Biochemist: How can one small protein satisfy both the hydrogen-bonding backbone of strand edges and the greasy side chains of a helical patch? That is the problem at this site on an annelid lipocalin/cytosolic fatty-acid binding domain-containing protein.

The target sequence is FAKTLGVPWLVRKLASKSYPTLEITQNGDEFSSKLVSLMHTFDVKFTVGTEFEERQPNGVVMKIMPRWEGDKLVMDYRPKNPGEAKDQTMIREMVDDELVLTAIVDNIVSKRFFKRLE

The starting minibinder is METTKKFERVFTTAELESALMKLISIMDASGITYDEAKDLLELVLVKAGNAKELEEALDKAEKLFKKYGAPEKFEEFKEVVEELQ

Here is the predicted structure of the unmutated complex.
């Protein structure tokens, strides 16, 4: 079923599309991030060292503590109400001119890549 | 001093293949036919170029899942599509 749907050529078409943009504004430890996609815009503001709350799309409220580990911005997520979600770690780092976001949940690591536009 | 940097999401071939395989698996498990799946994937992932067009394509997808008695599978389908947005 999958091979007959031409997955490889769909992958090639998708690779040539425009994808979400991420705009990051920083003033010292103060951050503002704006992610713009076709359907959604996500805005978040925070200061490193100050815990904040964010409602996830599934309705669960997460407490998020941003902190520095060297040059990496590390975001520790935990559910406001115990047991409603798993703890998560998000790591934001620059590798050359690329932004790499690493998510860690239950020791499973996933990475998202963003190329610099300006 | 305030600085602003702009980035664009880059999907690897492996990420795209994984997402497509998930979408195909969801549609296959729901009883959606090969021709219907092919048309829907192209509509949702390639042809829809703005929020309105994507919402219309997702409405069509929802109706298709309902036609095959699998409305709960539409939510799984939508979630994967949104990972690619």
């Amino acid at each position: 079923f999958a091979k007959t749907l031409g997955v490889p050529w769909l992958v090639r078409k998708l690779a040539s599309k425009s994808y979400p943009t991420l705009e990051i504004t920083q003033n010292g430890d103060e951050f503002s991030s704006k992610l713009v996609s076709l359907m959604h815009t996500f805005d978040v503001k925070f200061t490193v060292g100050t815990e904040f709350e964010e409602r996830q799309p599934n309705g669960v409220v997460m407490k998020i503590m941003p902190r520095w580990e060297g040059d990496k911005l590390v975001m520790d997520y935990r559910p406001k109400n115990p047991g409603e979600a798993k703890d998560q770690t998000m790591i934001r780092e620059m590798v050359d001119d690329e932004l790499v976001l690493t998510a860690i949940v239950d020791n499973i690591v996933s990475k998202r890549f963003f190329k610099r536009l300006e | 001093m305030e600085t602003t940097k702009k980035f664009e999401r880059v999907f690897t071939t492996a990420e795209l293949e994984s997402a497509l395989m998930k979408l195909i698996s969801i549609m296959d498990a729901s009883g959606i036919t090969y021709d219907e799946a092919k048309d829907l994937l192209e509509l949702v992932l390639v042809k829809a170029g703005n929020a309105k067009e994507l919402e219309e394509a997702l409405d069509k997808a929802e109706k298709l899942f309902k036609k095959y008695g699998a409305p709960e599978k539409f939510e799984e389908f939508k979630e994967v599509v949104e990972e690619l947005q």

Structural biologist: Every structure and outcome we discuss is computed, not measured. The binder's strand pairs with target strands, while its first two helices lie against the target's N-terminal helical region. Mutations always refer to the binder, and each variant is built on the running best and compared with it.

Biochemist: Take V10F+F11S+A51F+Q85H. V10 pairs with target F113, F11 rests on target Y19, A51 meets target M39, and Q85 is peripheral. What happens?

Structural biologist: It is predicted to bind worse than the start. F10 adds target E98, and F51 and H85 touch target M39, but S11 has no lasting partner. Losing the ring against target Y19 may be the cost, though that mutation isn't isolated.

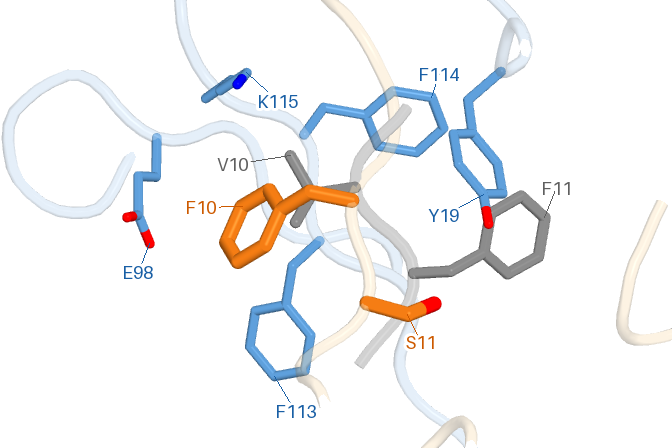
V10F+F11S near target Y19, E98 and F113, with old side chains gray, new ones orange and target residues blue. Each close-up shows one of several predicted models, with close polar atoms joined by dashes; the discussion ignores those that don't recur across predictions.

Biochemist: What about K5E+I24T+Y34W+N50V? K5 sits beside the like-charged target R116, binder I24 and Y34 cover target F1 and L5, and N50 grazes target L38.

Structural biologist: Predicted binding is about the same, so the start stays. E5 forms a salt bridge with target R116, T24 keeps the old contacts, and W34 loses target F1. The effects may be small or may cancel.

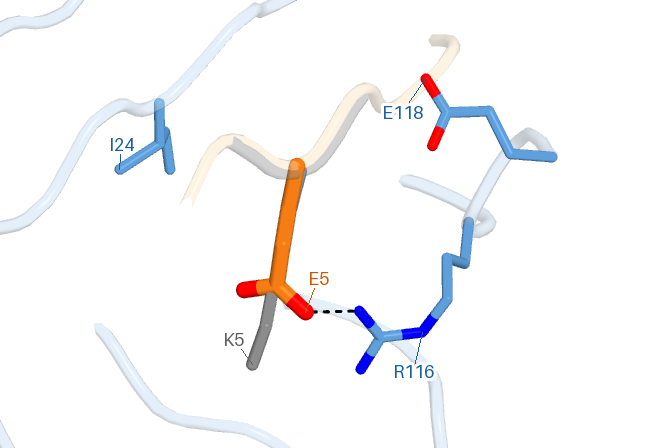
K5E with target I24, R116 and E118.

Biochemist: And T3F+F11H+A37V+K38R? T3 pairs with target Q26 and F11 touches target Y19. In helix 2, A37 skims target L5 and K38 leans on it.

Structural biologist: This is computed to be neutral and isn't kept. F3 and H11 retain their partners, while V37 gains target L5 as R38 releases it, perhaps an even trade.

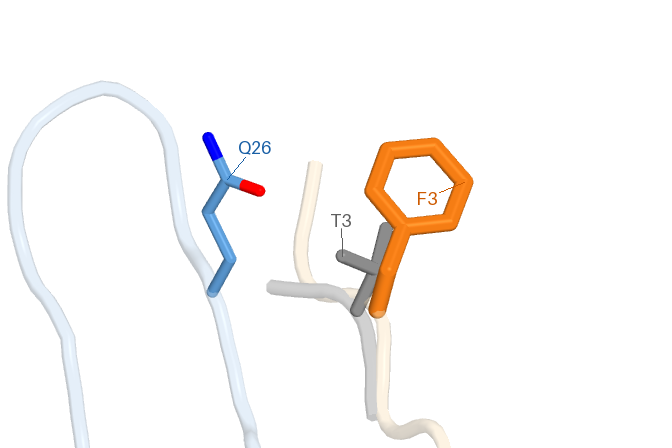
T3F beside target Q26.

Biochemist: Consider F7E+L16D+E17L+E42K. F7 nestles among target I24, M94, L99 and F114, and L16 against target V11, L14 and A15. Both glutamates hardly reach the target.

Structural biologist: It is a far poorer predicted binder. No reliable bound arrangement emerges, so I can't describe new contacts. Putting carboxylates into two hydrophobic patches is the likely cause, since burying a charge strips away its water.

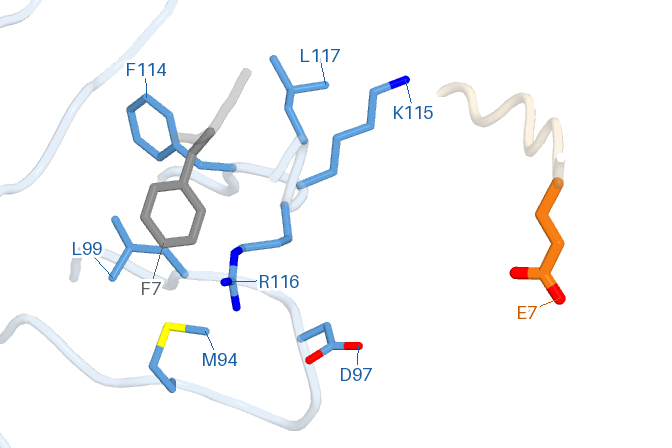
F7E laid onto the earlier design's pose, near target M94, L99 and F114.

Biochemist: How does M1S+F7Y+E8Q+Y34P fare? M1 is marginal, F7 occupies that patch, E8 forms a salt bridge with target K115, and Y34 hydrogen-bonds to target T4.

Structural biologist: It is predicted to bind better and becomes the running best. Y7 keeps the ring's contacts, and Q8 trades the salt bridge for a hydrogen bond to the backbone of target Y19. P34 loses the tyrosine's hydrogen bond but still touches target F1 and T4. Binder K78 and E82 also reach target M39. No single mutation can take the credit.

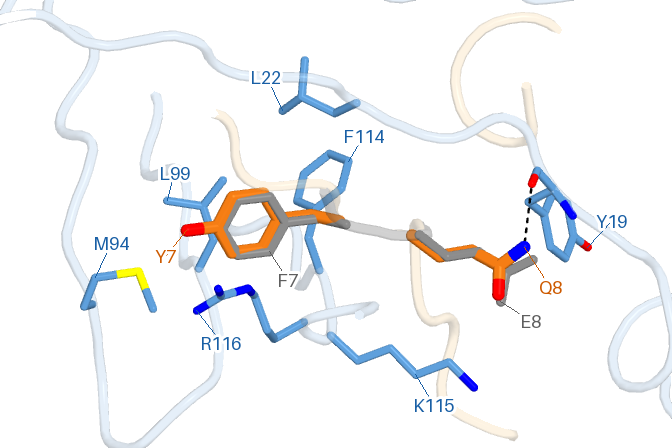
F7Y+E8Q with target Y19, M94, L99, F114 and K115.

Biochemist: On that background, what of E15R+L54M+K78M+Q85E? E15 brushes target F113, and the other three touch target M39, with L54 also on target L38.

Structural biologist: Little change is predicted, and the running best stands. E85 hydrogen-bonds to target S37 and M54 keeps target M39, while R15 and M78 lack stable contacts. The new bond may offset lost packing.

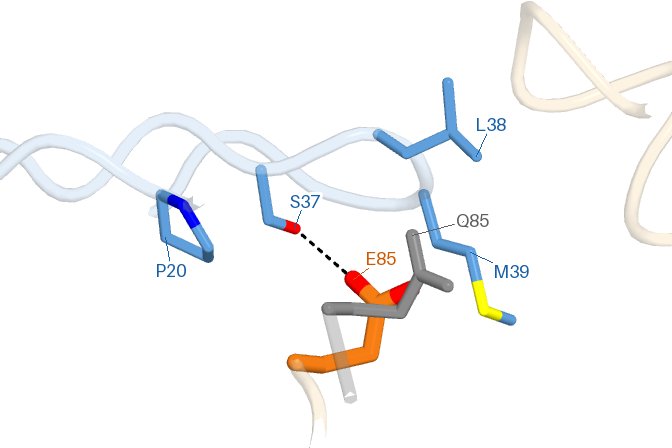
Q85E near target S37, L38 and M39.

Biochemist: And E17G+L41N? E17 grazes target V11, while L41 in helix 2 lies against target L10.

Structural biologist: It is expected to make little difference and is set aside. N41 only skims target L10, suggesting that this leucine contact is dispensable.

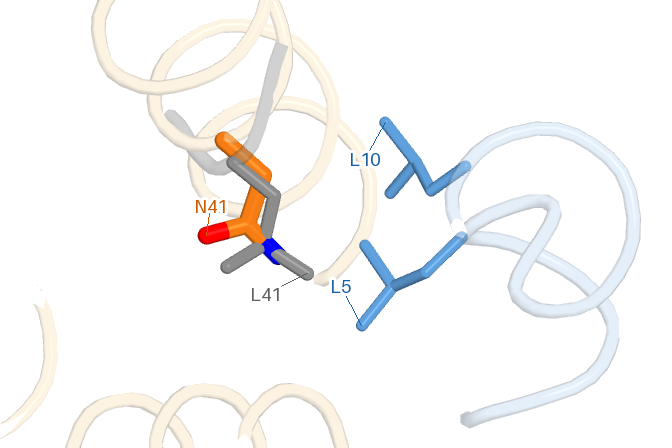
L41N with target L5 and L10.

Biochemist: What does R9F do? That strand arginine lies against target F114 and R112, another positive charge.

Structural biologist: It is predicted to destabilize the complex. F9 keeps both neighbors, removes the charge pairing, and adds packing and a backbone hydrogen bond with target P20. Binder K78 and E82 lose target M39, but the local contacts don't explain the result.

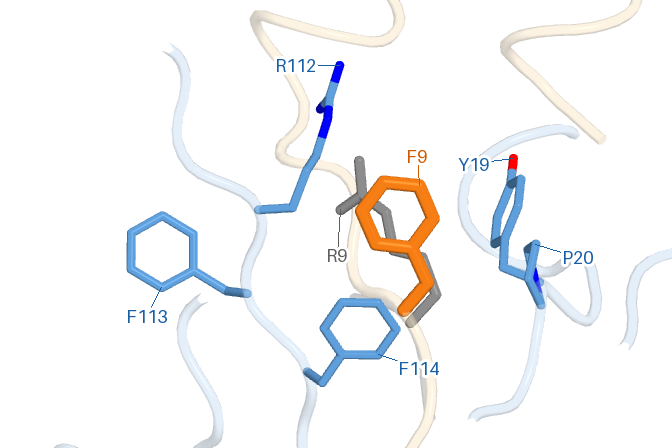
R9F among target P20, R112 and F114.

Biochemist: How about A37D+N50V? A37 now touches target F1 and L5, and loop residue N50 just reaches target L38.

Structural biologist: That pair is computed to be unfavorable. D37 leaves both partners and merely grazes target K3, while binder I24, D28 and P34 lose contacts nearby. V50 remains marginal, so I suspect the charge beside a hydrophobic surface.

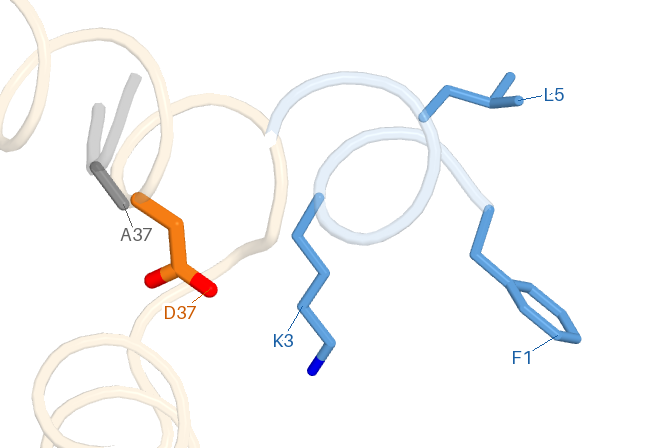
A37D near target F1, K3 and L5.

Biochemist: And Q85Y, where the terminal glutamine touches target M39?

Structural biologist: Predicted binding holds level, so Q85 stays. Y85 adds target K17 and L38, but binder L45, L54 and K78 lose contacts with the residues it covers. It seems to redistribute the interface without improving it.

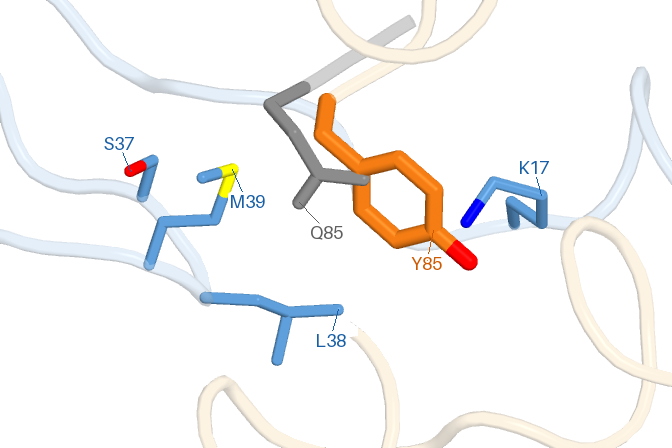
Q85Y with target K17, L38 and M39.

Biochemist: Take E42S+L45G+L54A+L84H. E42 meets target W9, L45 covers target L14, L54 spans target L38 and M39, and L84 brushes target Y19.

Structural biologist: Together they are expected to hurt. S42 and G45 scarcely reach the target, A54 keeps only target L38, and H84 stays peripheral. Smaller side chains probably sacrifice packing, and glycine may loosen helix 2.

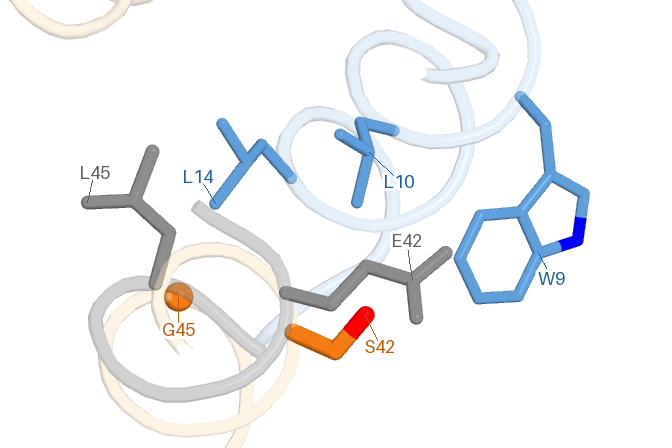
L45G+E42S near target W9, L10 and L14.

Biochemist: What about Q8G? Q8 bonds to the backbone of target Y19, pairs with target K115 and touches target L117.

Structural biologist: The computed effect is neutral, and Q8 remains. G8 keeps only the backbone bond to target K115, while binder R9 and V10 gain packing. The side chain here apparently matters little.

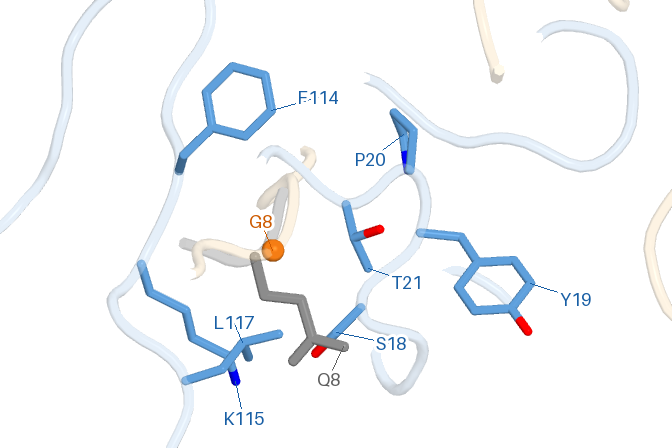
Q8G with target Y19, K115 and L117.

Biochemist: And F11Y+L20M? F11 rests on target Y19, and L20 in helix 1 on target L10, V11 and L14.

Structural biologist: This is a poorer predicted binder. Y11 keeps its partner, but M20 loses target V11. Branched leucine may fit that surface better, although the added hydroxyl could also contribute.

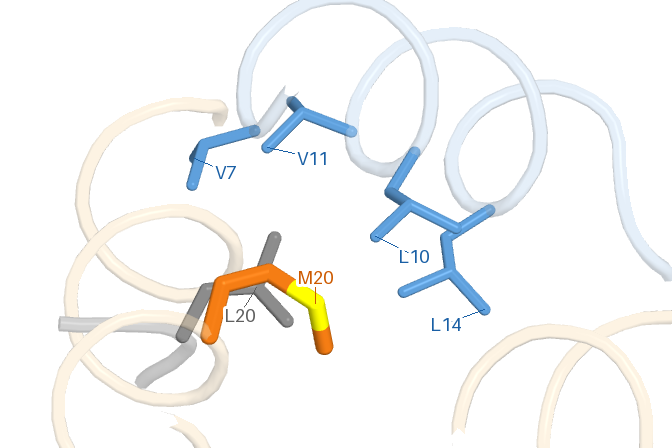
L20M among target V7, L10, V11 and L14.

Biochemist: How does F11H+L16F compare? F11 again starts on target Y19, and L16 on target V11, L14 and A15.

Structural biologist: It is predicted to stabilize the complex, and both mutations carry forward. H11 stays on target Y19, while F16 keeps leucine's partners and reaches that tyrosine too. The larger side chain plausibly links the target's helix and loop. F11H appeared earlier in a neutral variant, which points toward F16 without isolating it.

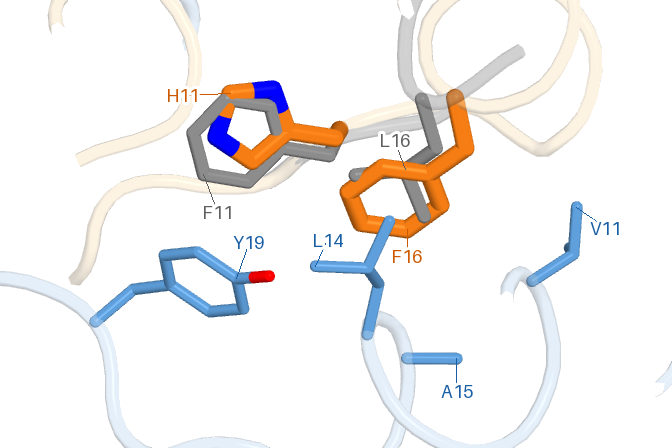
L16F+F11H with target V11, L14, A15 and Y19.

Biochemist: What about E2K, in the loop touching target T25 and N27?

Structural biologist: It is predicted to bind about equally and isn't adopted. K2 touches the same uncharged residues, so charge seems unimportant there.

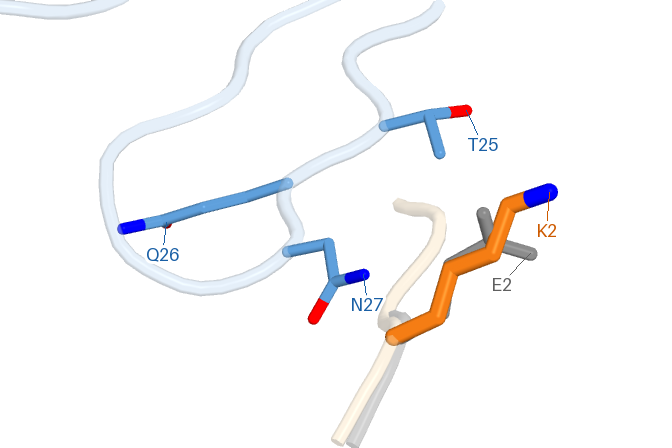
E2K near target T25, Q26 and N27.

Biochemist: And T3L? T3 makes a backbone hydrogen bond with target Q26.

Structural biologist: The mutation is computed to be favorable and joins the running best. L3 keeps just that bond, while binder L54 regains target L38, and binder K78 and E82 regain target M39. The local contacts don't explain the gain, and the earlier variant containing T3F was neutral.

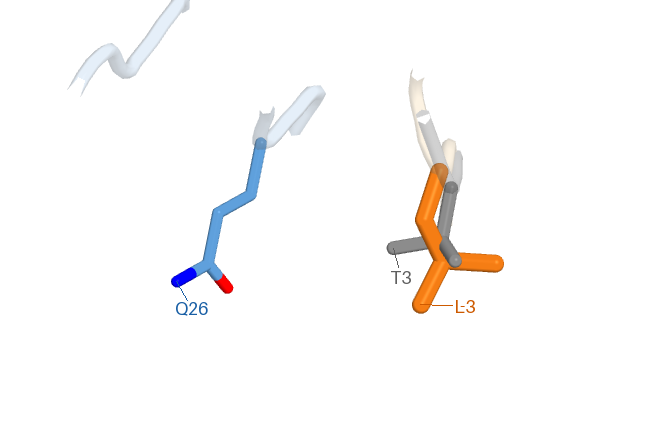
T3L beside target Q26.

Biochemist: Which design comes out best overall?

Structural biologist: The one carrying M1S+T3L+F7Y+E8Q+F11H+L16F+Y34P. It is predicted to bind far better than the start, with a confidently modelled interface.

Its sequence is SELTKKYQRVHTTAEFESALMKLISIMDASGITPDEAKDLLELVLVKAGNAKELEEALDKAEKLFKKYGAPEKFEEFKEVVEELQ

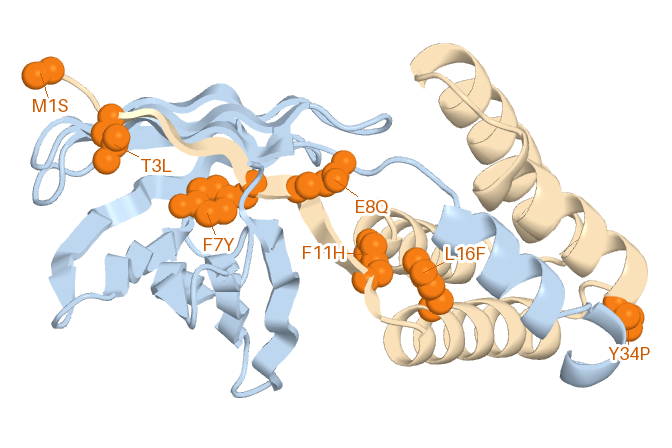
The whole final complex, with the target pale blue, the binder pale orange and side chains that differ from the start as orange spheres.

Biochemist: So what does this target want from a binder?

Structural biologist: The predictions favor a strand whose backbone, from binder positions 3 to 10, pairs with the target on both sides. Along it, they favor leucine over threonine at 3, an aromatic ring at 7 against target M94, L99 and F114, and arginine over phenylalanine at 9. Histidine or phenylalanine suits 11, beside target Y19. Positions 2 and 8 look tolerant.

On the binder's helices, they favor hydrophobic cover: phenylalanine at 16 and leucine at 20 and 45 around target L14, a small nonpolar residue at 37 near target L5, and leucine or methionine at 54 against target M39. They argue against acidic residues at 7, 16 and 37, and against trimming several packing side chains at once. Most of these preferences come from combined mutations, so they are less certain than those at 3 and 9.